A nanobody against a Corynebacterium metal-dependent hydrolase: predict each change, then read on

Target, a glyoxylase-like metal-dependent hydrolase of beta-lactamase superfamily II from Corynebacterium: MKIEGFTAGPFQANTYVVINGDRALVIDPGMSAYGPTMEIVEREGVTLEAVVLTHGHIDHVRDAAEFELPTYIHPDDEVMFDFSSKPMQEFAQIFAPAIPMMGLDTFKKPGDLRHVNDGETLEVAGLSFTVIHAPGHSPGCVIFKSNSELVAFTGDVIFAGSVGRTDVPLCSPEAMQRSLAGPVWDLADELTLLSGHGPATTMERERATNPYLREAKQASAH
Starting binder, a 122-residue nanobody: QVQLVESGGGLVQAGGSLRLSCAASGSDLSLYNVGWYRQAPGKQRELVAVIYIDGLIIYADSVEGRSTISSDNAKNTVYLQLSSLKPEDTAVYYCNARGVRQNRITVNSRYWGQGTQVTVSS

Computed backbone of the complex, before any changes:
């Protein structure tokens, strides 16, 4: 397994191209991610087989439909493809200065959208992942934990030294606290965490030093 | 590519001490986060201690106050000093080196040694 990450768009979201021999998938192709993704695919001489989404925010999904591939997301975030929906209209009001950079005139739901749910195994491009539902930043936030390598794609659940914000539409600070104190806390020490923003980290480092993760765990320990 | 060789294990009485060494070749260990993990028969592998490139050191609760991790860059070696050893510390101890790159992560940048056995008799 070879992983190539890059930042894209005005929110500096991380996109990951995951390569397995001559097969590949892309994780969170957000704003302006299509071009750099296809440059990697072409340079490596691989076939891109799937789009895999950690959550439904525009900076992680904006280019997903451009690939015309099977696309995987948790069903609770599917509504985020519909910018006419009430939650996404509220989102647009909050982030109004960034709307011109989102490319909404060409943004569309992927034609082959598939669901992943907590505890399921996702098999794509000859790679196997366990799906871990960790809502809070969005209702459909998931972590994709590799079943063959010591790596997990954590989206916007947990970052190096921080966690995903819970003050935007559809978020839940209460769900985030439960996710951080439960399934996130229980991730194996040796996992490398590849998040939706910022640098790579490890589970043992974040368990020992992340103030938001530690606060969530302490709050659950009556 | 880096190759790791652990040494310093053996049989020791409870209350004793051992110093484990993780010697590297093929690359400079100062470019890696280096950790010690252990696995007893039938149990999951667990963290013992890790030293990060930025100098952060983390110890597992099970060895808190009884272990010290350190590095010697001139010898390309990371050490784990274990003291006040207990029968529960009996395990194979593994060294691990993990490279970190912001724009590219290759799974092959994660390296394990073959392990060294520590046996603590009562």
């Amino acid at each position: 397994m070879k992983i190539e990450g890059f930042t894209a768009g005005p929110f500096q979201a991380n996109t990951y191209v995951v390569i397995n021999g001559d097969r590949a998938l892309v994780i969170d192709p957000g704003m302006s991610a299509y071009g750099p993704t296809m440059e990697i695919v072409e340079r490596e001489g691989v076939t891109l087989e799937a789009v895999v989404l950690t959550h439904g925010h525009i900076d992680h999904v904006r280019d997903a439909a451009e690939f015309e591939l099977p696309t995987y997301i948790h069903p609770d975030d599917e509504v985020m493809f519909d910018f006419s929906s009430k939650p996404m209209q509220e989102f647009a009001q909050i982030f109004a200065p960034a709307i011109p950079m989102m490319g909404l005139d060409t943004f569309k739901k992927p034609g082959d959208l598939r669901h992943v749910n907590d505890g399921e195994t996702l098999e794509v491009a000859g790679l196997s992942f366990t799906v871990i539902h960790a809502p809070g930043h969005s209702p459909g936030c998931v972590i994709f934990k590799s079943n063959s390598e010591l790596v997990a794609f954590t989206g916007d659940v947990i970052f190096a030294g921080s966690v995903g914000r819970t003050d935007v539409p559809l978020c839940s600070p209460e769900a985030m606290q439960r996710s951080l104190a439960g399934p996130v806390w229980d991730l194996a020490d040796e996992l490398t965490l590849l998040s939706g923003h910022g640098p790579a980290t490890t589970m043992e480092r974040e368990r020992a030093t992340n103030p938001y993760l530690r606060e969530a765990k302490q709050a659950s320990a009556h | 590519q880096v190759q790791l060789v652990e040494s310093g294990g053996g049989l020791v009485q409870a209350g004793g001490s051992l110093r484990l060494s993780c010697a590297a070749s093929g690359s400079d260990l100062s470019l890696y986060n280096v950790g010690w993990y252990r696995q007893a028969p039938g149990k999951q592998r667990e963290l013992v201690a890790v030293i990060y490139i930025d100098g952060l050191i983390i110890y597992a609760d099970s060895v808190e106050g009884r272990s010290t991790i350190s590095s010697d860059n001139a010898k390309n070696t990371v050490y784990l000093q274990l003291s006040s050893l207990k029968p529960e510390d009996t395990a194979v101890y593994y060294c691990n080196a993990r490279g970190v790159r912001q724009n590219r992560i290759t799974v092959n940048s994660r390296y394990w040694g073959q392990g060294t056995q520590v046996t603590v008799s009562s």

The modelled site joins several surfaces of the target. Lys2, Ile3, Glu4 and Gly5 lie on a strand, with Tyr16, Val151, Thr192 and Leu194 on other strands. Arg43, Glu44, Glu204, Arg205, Ala208 and Thr209 are in helices, and loops supply Glu149, Leu150, Asp189, Glu190 and Thr202. The site is thus a mix of greasy patches and charges of both signs.

Structures and outcomes here are all computed from models; none is a laboratory measurement. Residues are numbered sequentially along each chain, not by an antibody scheme. The incumbent is the best design so far, at first the starting binder, and every variant is built on it and compared with it.

How does D54Q/R104F compare with the incumbent, when Asp54 is in the binder's CDR2 and Arg104 in its CDR3?

Prediction: this variant strongly underperforms in silico, and the starting binder remains the incumbent. Asp54 had formed a salt bridge with target Arg205, while Arg104 only grazed Ile3, Glu4 and Gly5. The variant has no dependable modelled placement, so its new contacts can't be read. Gln54 is uncharged and cannot replace the salt bridge, which may contribute, but the two mutations are not separated.

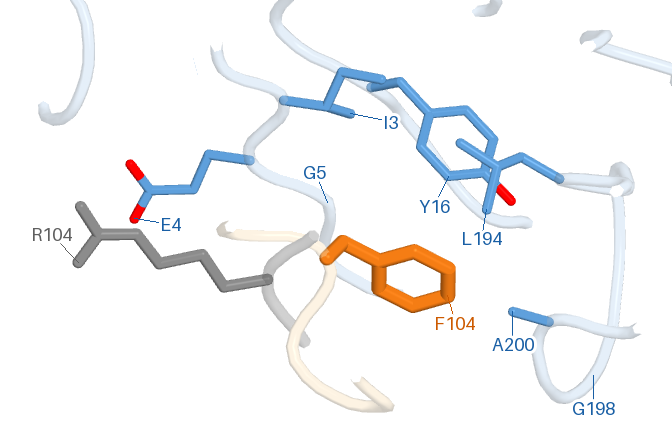
R104F in close-up, old side chain gray, new one orange, and target residues in blue, including Ile3, Glu4, Gly5 and Tyr16. These views use one predicted model apiece and draw its polar contacts as dashes; a bond that most other predictions lack is treated as absent in the text.

What happens with I58Y/N103W, which puts larger aromatic residues at the edge of CDR2 and in CDR3?

Prediction: it is predicted to bind much worse, so the incumbent is unchanged. Ile58 had rested against target Arg205 and Ala208, and the backbone of Asn103 had hydrogen-bonded to the backbone of Gly5. Again the model finds no placement it can trust. The added bulk may be hard to fit in one or both places, but this pair cannot say which.

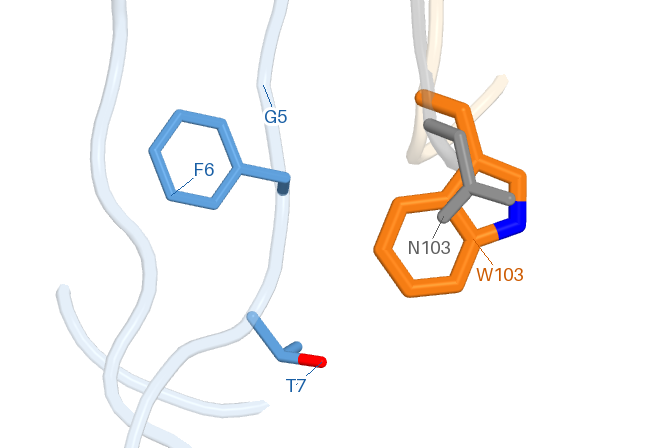
N103W in close-up, with target residues Gly5, Phe6 and Thr7.

Does T106I/N108V, which swaps two polar CDR3 residues for branched, nonpolar ones, help or hurt?

Prediction: the variant outperforms the incumbent in silico and takes its place. Thr106 had only brushed Lys2 and Ile3, and Asn108 had made no lasting contact. Ile106 now lies against target Ile3, Tyr16 and Leu194, with a backbone-to-backbone hydrogen bond to Ile3, while Val108 meets Val151 and Thr192. Nonpolar side chains probably suit this largely greasy patch better, though the gain belongs to the pair. Elsewhere, the Gln102 side chain gains a hydrogen bond to the backbone of Ala200.

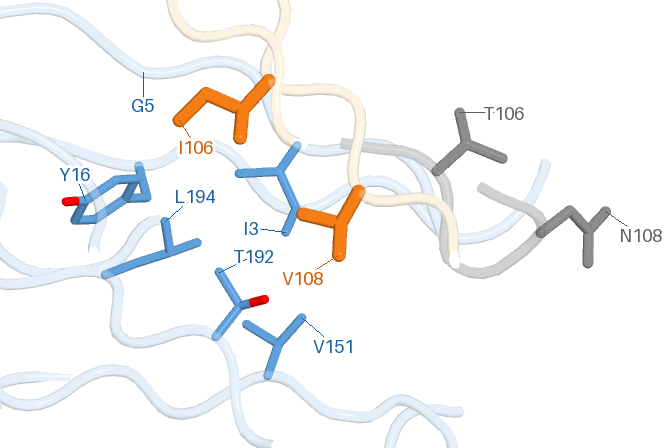
T106I and N108V in close-up, the old binder laid onto the new pose, with target residues including Ile3, Tyr16, Val151 and Leu194.

With those two mutations carried forward, how does I58Y/Q102V fare, one change in CDR2 and one in CDR3?

Prediction: it underperforms in silico and is set aside. Tyr58 keeps Ala208 but loses the contact Ile58 had with Arg205. Val102 loses everything Gln102 had: contact with Pro199 and Ala200, and the hydrogen bond to the Ala200 backbone. Valine's side chain cannot hydrogen-bond, which may be part of the cost. Arg98 picks up new contacts around Asp189, Glu190 and Thr192, but Tyr52 loses its hydrogen bonds to Thr202 and Glu204. The shares of the two mutations remain unknown.

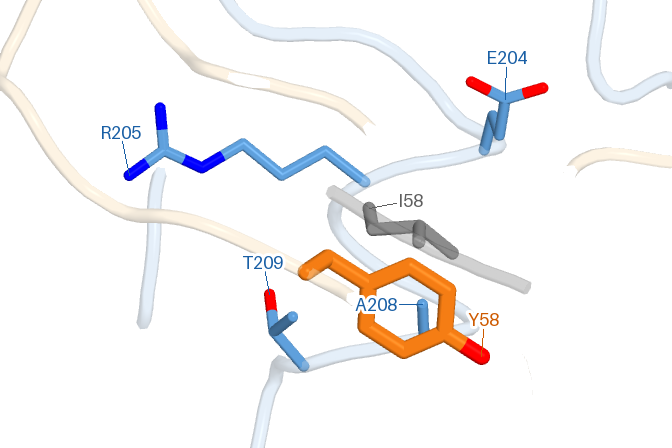
I58Y in close-up, with target residues Glu204, Arg205, Ala208 and Thr209.

What if R98F alone replaces a charged CDR3 residue with an aromatic one?

Prediction: R98F is predicted to bind far better, and it becomes the incumbent. The price is visible: Arg98 had a salt bridge with target Glu204 and a side-chain hydrogen bond to the backbone of Glu190. Phe98 instead lies against Thr202 and Glu204. Val100 gains contact with Thr192 and Ala200, and the Arg110 side chain now hydrogen-bonds to the Glu190 backbone. Tyr52 loses its hydrogen bonds to Thr202 and Glu204, and Ile58 its contact with Arg205. The large nonpolar ring may be worth more here than the lost charge, but the contacts alone do not explain so large a gain.

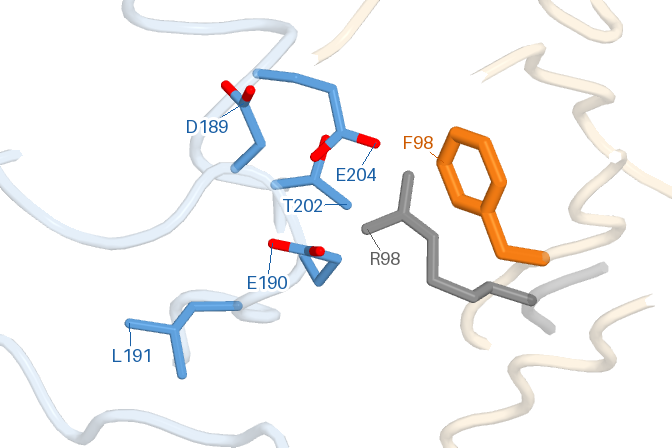
R98F in close-up, with target residues Asp189, Glu190, Leu191, Thr202 and Glu204.

Keeping Phe98, what does V100L/I105Y do to CDR3?

Prediction: the variant outperforms the incumbent and replaces it. Ile105 had touched target Lys2 and Glu4; Tyr105 touches Lys2 and Glu44 and hydrogen-bonds to Glu44. A likely reason is that tyrosine combines a broad ring with a polar group. Leu100, by contrast, loses the contacts Val100 had with Thr192 and Ala200. Tyr52 regains its hydrogen bond to Thr202, while Gln102 lets go of Pro199 and Ala200. The contacts point towards Tyr105, but the mutations were made together.

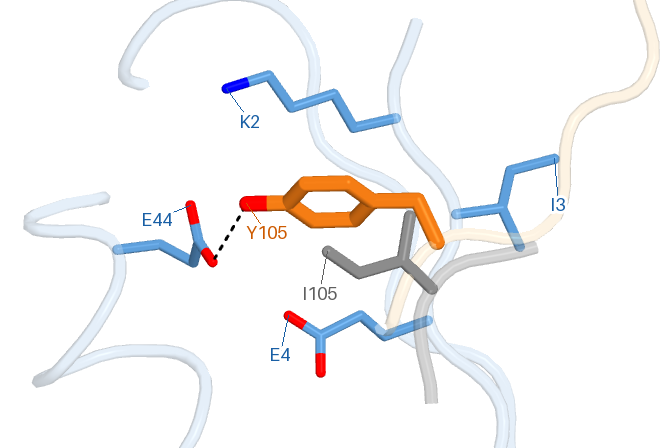
I105Y in close-up, with target residues Lys2, Ile3, Glu4 and Glu44.

Does V107D, a negative charge in place of a nonpolar CDR3 side chain, matter?

Prediction: it performs about the same in silico, and the incumbent stays. Neither Val107 nor Asp107 makes a lasting contact with the target. A side chain this far from the partner probably has little influence on the predicted interface, even when its charge changes.

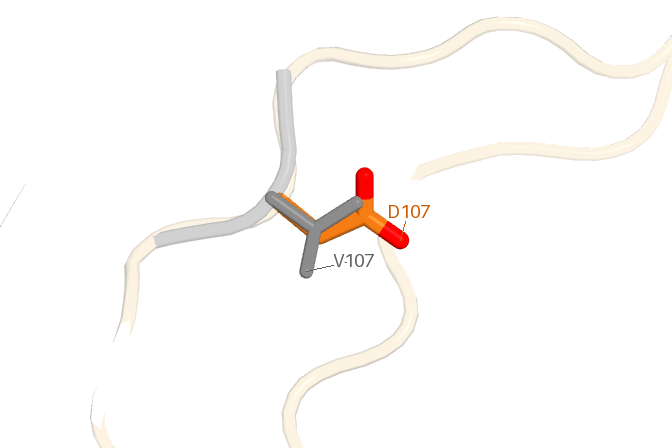
V107D in close-up, with no target residue near enough to be drawn.

How does L56F/F98I compare, with an aromatic ring added in CDR2 and another removed from CDR3?

Prediction: it is predicted to bind far worse, and the incumbent holds. Phe56 keeps the contact with Arg205 and adds Thr209, so position 56 loses nothing visible. Ile98 gives up Thr202 and merely grazes Thr192; it is smaller and has no aromatic ring, a plausible part of the problem. Tyr105 also loses its hydrogen bond to Glu44, and Arg104 its contact with Glu4. Suspicion falls on Ile98, but the pair does not prove it.

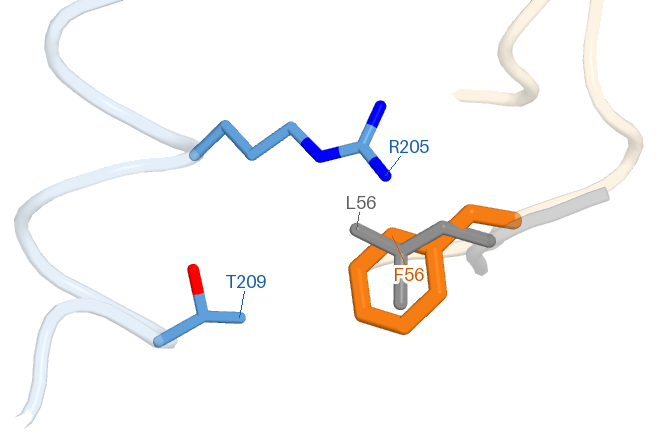
L56F in close-up, with target residues Arg205 and Thr209.

What follows from Y52G/I106V, which trims one side chain in CDR2 and one in CDR3?

Prediction: the variant underperforms by a wide margin and is not kept. Tyr52 had touched Arg205 and hydrogen-bonded to Thr202; Gly52, with no side chain to offer, makes no lasting contact. Val106 keeps the backbone pairing with Ile3 and the contacts with Ile3 and Leu194, but loses Tyr16. More contact disappears at position 52, though the two effects are not isolated.

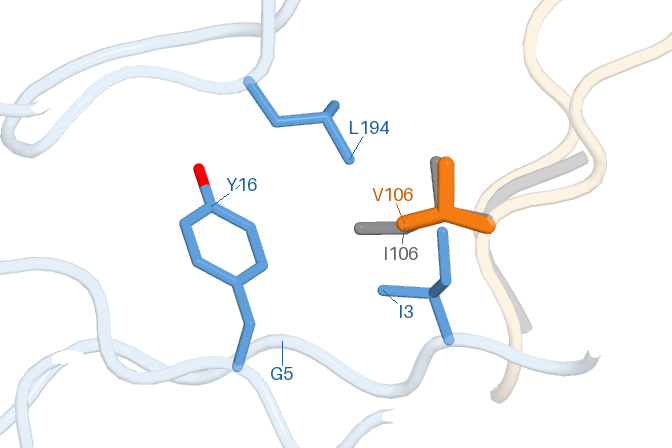
I106V in close-up, with target residues Ile3, Gly5, Tyr16 and Leu194.

Would R101S, which removes a positive charge from CDR3, be noticed?

Prediction: hardly at all, as the variant and the incumbent come out about equal, and the incumbent stays. Arg101 had only skimmed target Gly5, and Ser101 makes no lasting contact. There was probably little interaction there to lose.

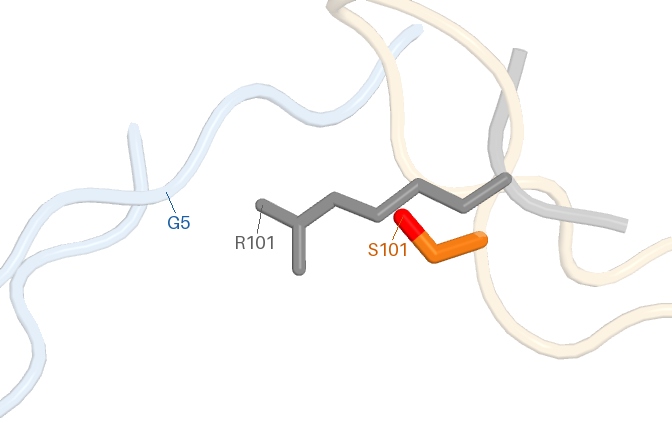
R101S in close-up, with target residue Gly5.

How does L29I/Y105T do, with a subtle change in CDR1 and a smaller side chain in CDR3?

Prediction: it is predicted to bind worse, so Tyr105 is retained. Position 29 has no lasting target contact before or after. Thr105 swaps the contacts with Lys2 and Glu44, and the Glu44 hydrogen bond, for one hydrogen bond to Glu4. Threonine can still hydrogen-bond but lacks the ring, which may explain the drop. Arg104 meanwhile pairs backbone to backbone with Gly5 but leaves Glu4 and Arg43.

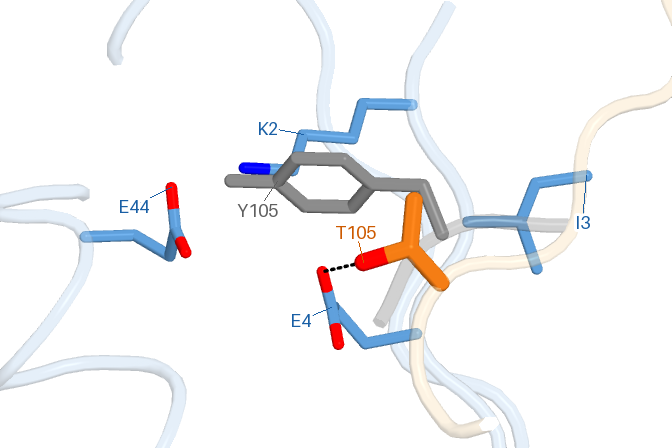
Y105T in close-up, with target residues Lys2, Ile3, Glu4 and Glu44.

Arg104 sits close to the target's own Arg43, so does R104H bring relief?

Prediction: no, R104H underperforms the incumbent and is dropped. Arg104 had touched both Glu4 and Arg43, the latter a contact between like charges. His104 keeps only Glu4. Histidine is smaller and usually carries less positive charge, so it may complement acidic Glu4 less well. Tyr37 also loses Asp189, while Leu47 gains Glu204.

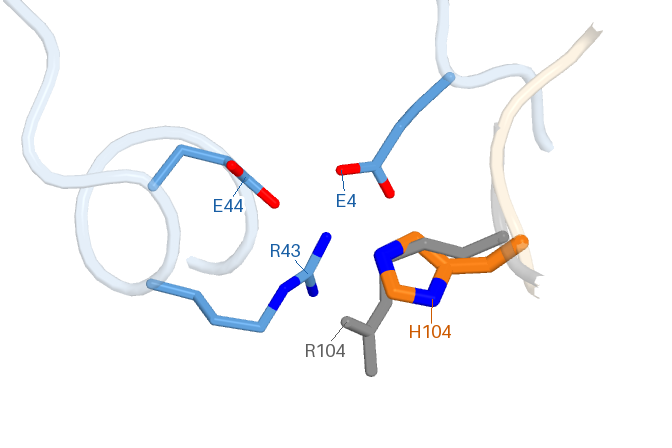
R104H in close-up, with target residues Glu4, Arg43 and Glu44.

What does Q102D/Y105T change, with both mutations in CDR3?

Prediction: it fares worse in silico, and the incumbent is kept. Position 102 makes no lasting contact either way. Thr105 again exchanges Lys2 and Glu44 for a hydrogen bond to Glu4. Arg104 gains a salt bridge with Glu39 and backbone pairing with Gly5, yet these do not rescue the variant. Losing the tyrosine ring is again a reasonable suspect, though the added charge of Asp102 is not ruled out.

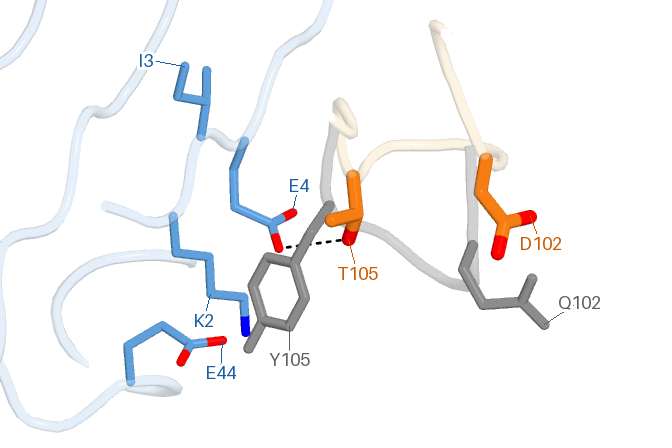
Y105T and Q102D in close-up, with target residues Lys2, Ile3, Glu4 and Glu44.

Can D54N/F98I, both near-neighbours in size or polarity of what they replace, hold the interface?

Prediction: it is predicted to bind far worse, leaving the incumbent in place. Asp54 had a salt bridge with Arg205, and Phe98 lay against Thr202. The model offers no trustworthy placement, so no new contacts can be described. Asn54 lacks the charge needed for the salt bridge, a likely weakness, but Ile98 changed too.

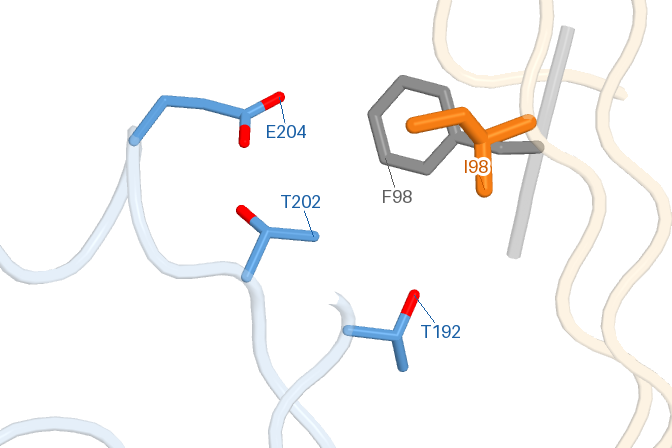
F98I in close-up, with target residues Thr192, Thr202 and Glu204.

Can an aromatic side chain stand in for a charged one in R110Y, near the end of CDR3?

Prediction: the variant falls far short of the incumbent in silico and is rejected. Arg110 had touched Leu150 and Glu190, hydrogen-bonded to the Glu190 backbone and formed a salt bridge with Glu204. Tyr110 touches Glu149 and hydrogen-bonds to the Leu150 backbone, but the whole pose shifts. Tyr37 loses Asp189 and its hydrogen bond to Glu204, even as it and Arg45 gain Leu150. Tyrosine has no positive charge to offer these acidic residues, which probably matters.

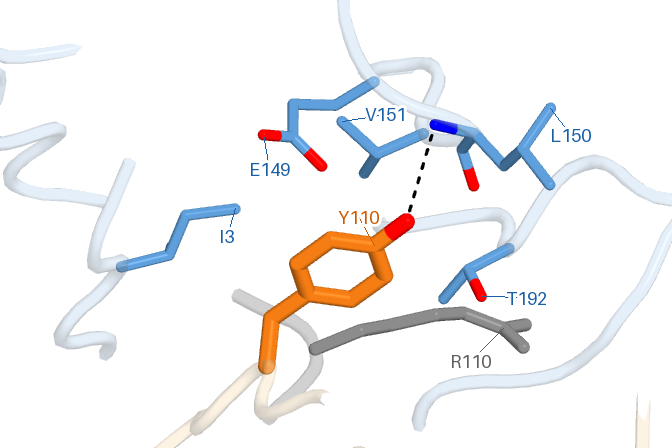
R110Y in close-up, the old binder laid onto the new pose, with target residues including Glu149, Leu150 and Thr192.

The overall best is therefore the design carrying R98F, V100L, I105Y, T106I and N108V, predicted to bind far better than the starting binder.
Best design: QVQLVESGGGLVQAGGSLRLSCAASGSDLSLYNVGWYRQAPGKQRELVAVIYIDGLIIYADSVEGRSTISSDNAKNTVYLQLSSLKPEDTAVYYCNAFGLRQNRYIVVSRYWGQGTQVTVSS

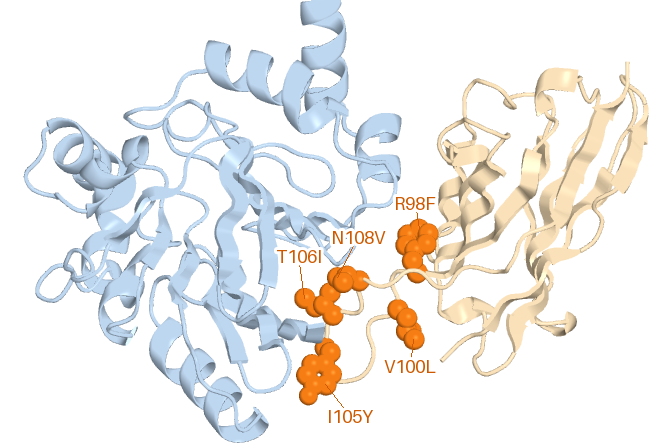
The whole final complex, target pale blue and binder pale orange, with the side chains that differ from the start as orange spheres.

What does this target want from a binder? The predictions favor an aromatic residue at 98, beside Thr202: phenylalanine brings a large gain on its own, and both variants with isoleucine there do badly, though each carries a second mutation. They also favor arginine at 110, facing Glu190 and Glu204, and at 104, beside Glu4; single mutations support both. Tyrosine at 105, reaching Lys2 and Glu44, looks better than threonine, and nonpolar residues at 106 and 108 suit the patch around Ile3, Tyr16, Val151 and Leu194, but these lessons come from paired mutations.

In CDR2, keep acidic Asp54 opposite Arg205, Tyr52 near Thr202 and Arg205, and Ile58 against Arg205 and Ala208. Variants that change them all do worse, always with a second mutation, so this advice is more tentative. Avoid neutralizing the charges that face opposite charges on the target, and avoid shrinking the ring at 98. Positions 101 and 107 tolerate the single changes tried, so they look like poor places to seek gains in predicted binding.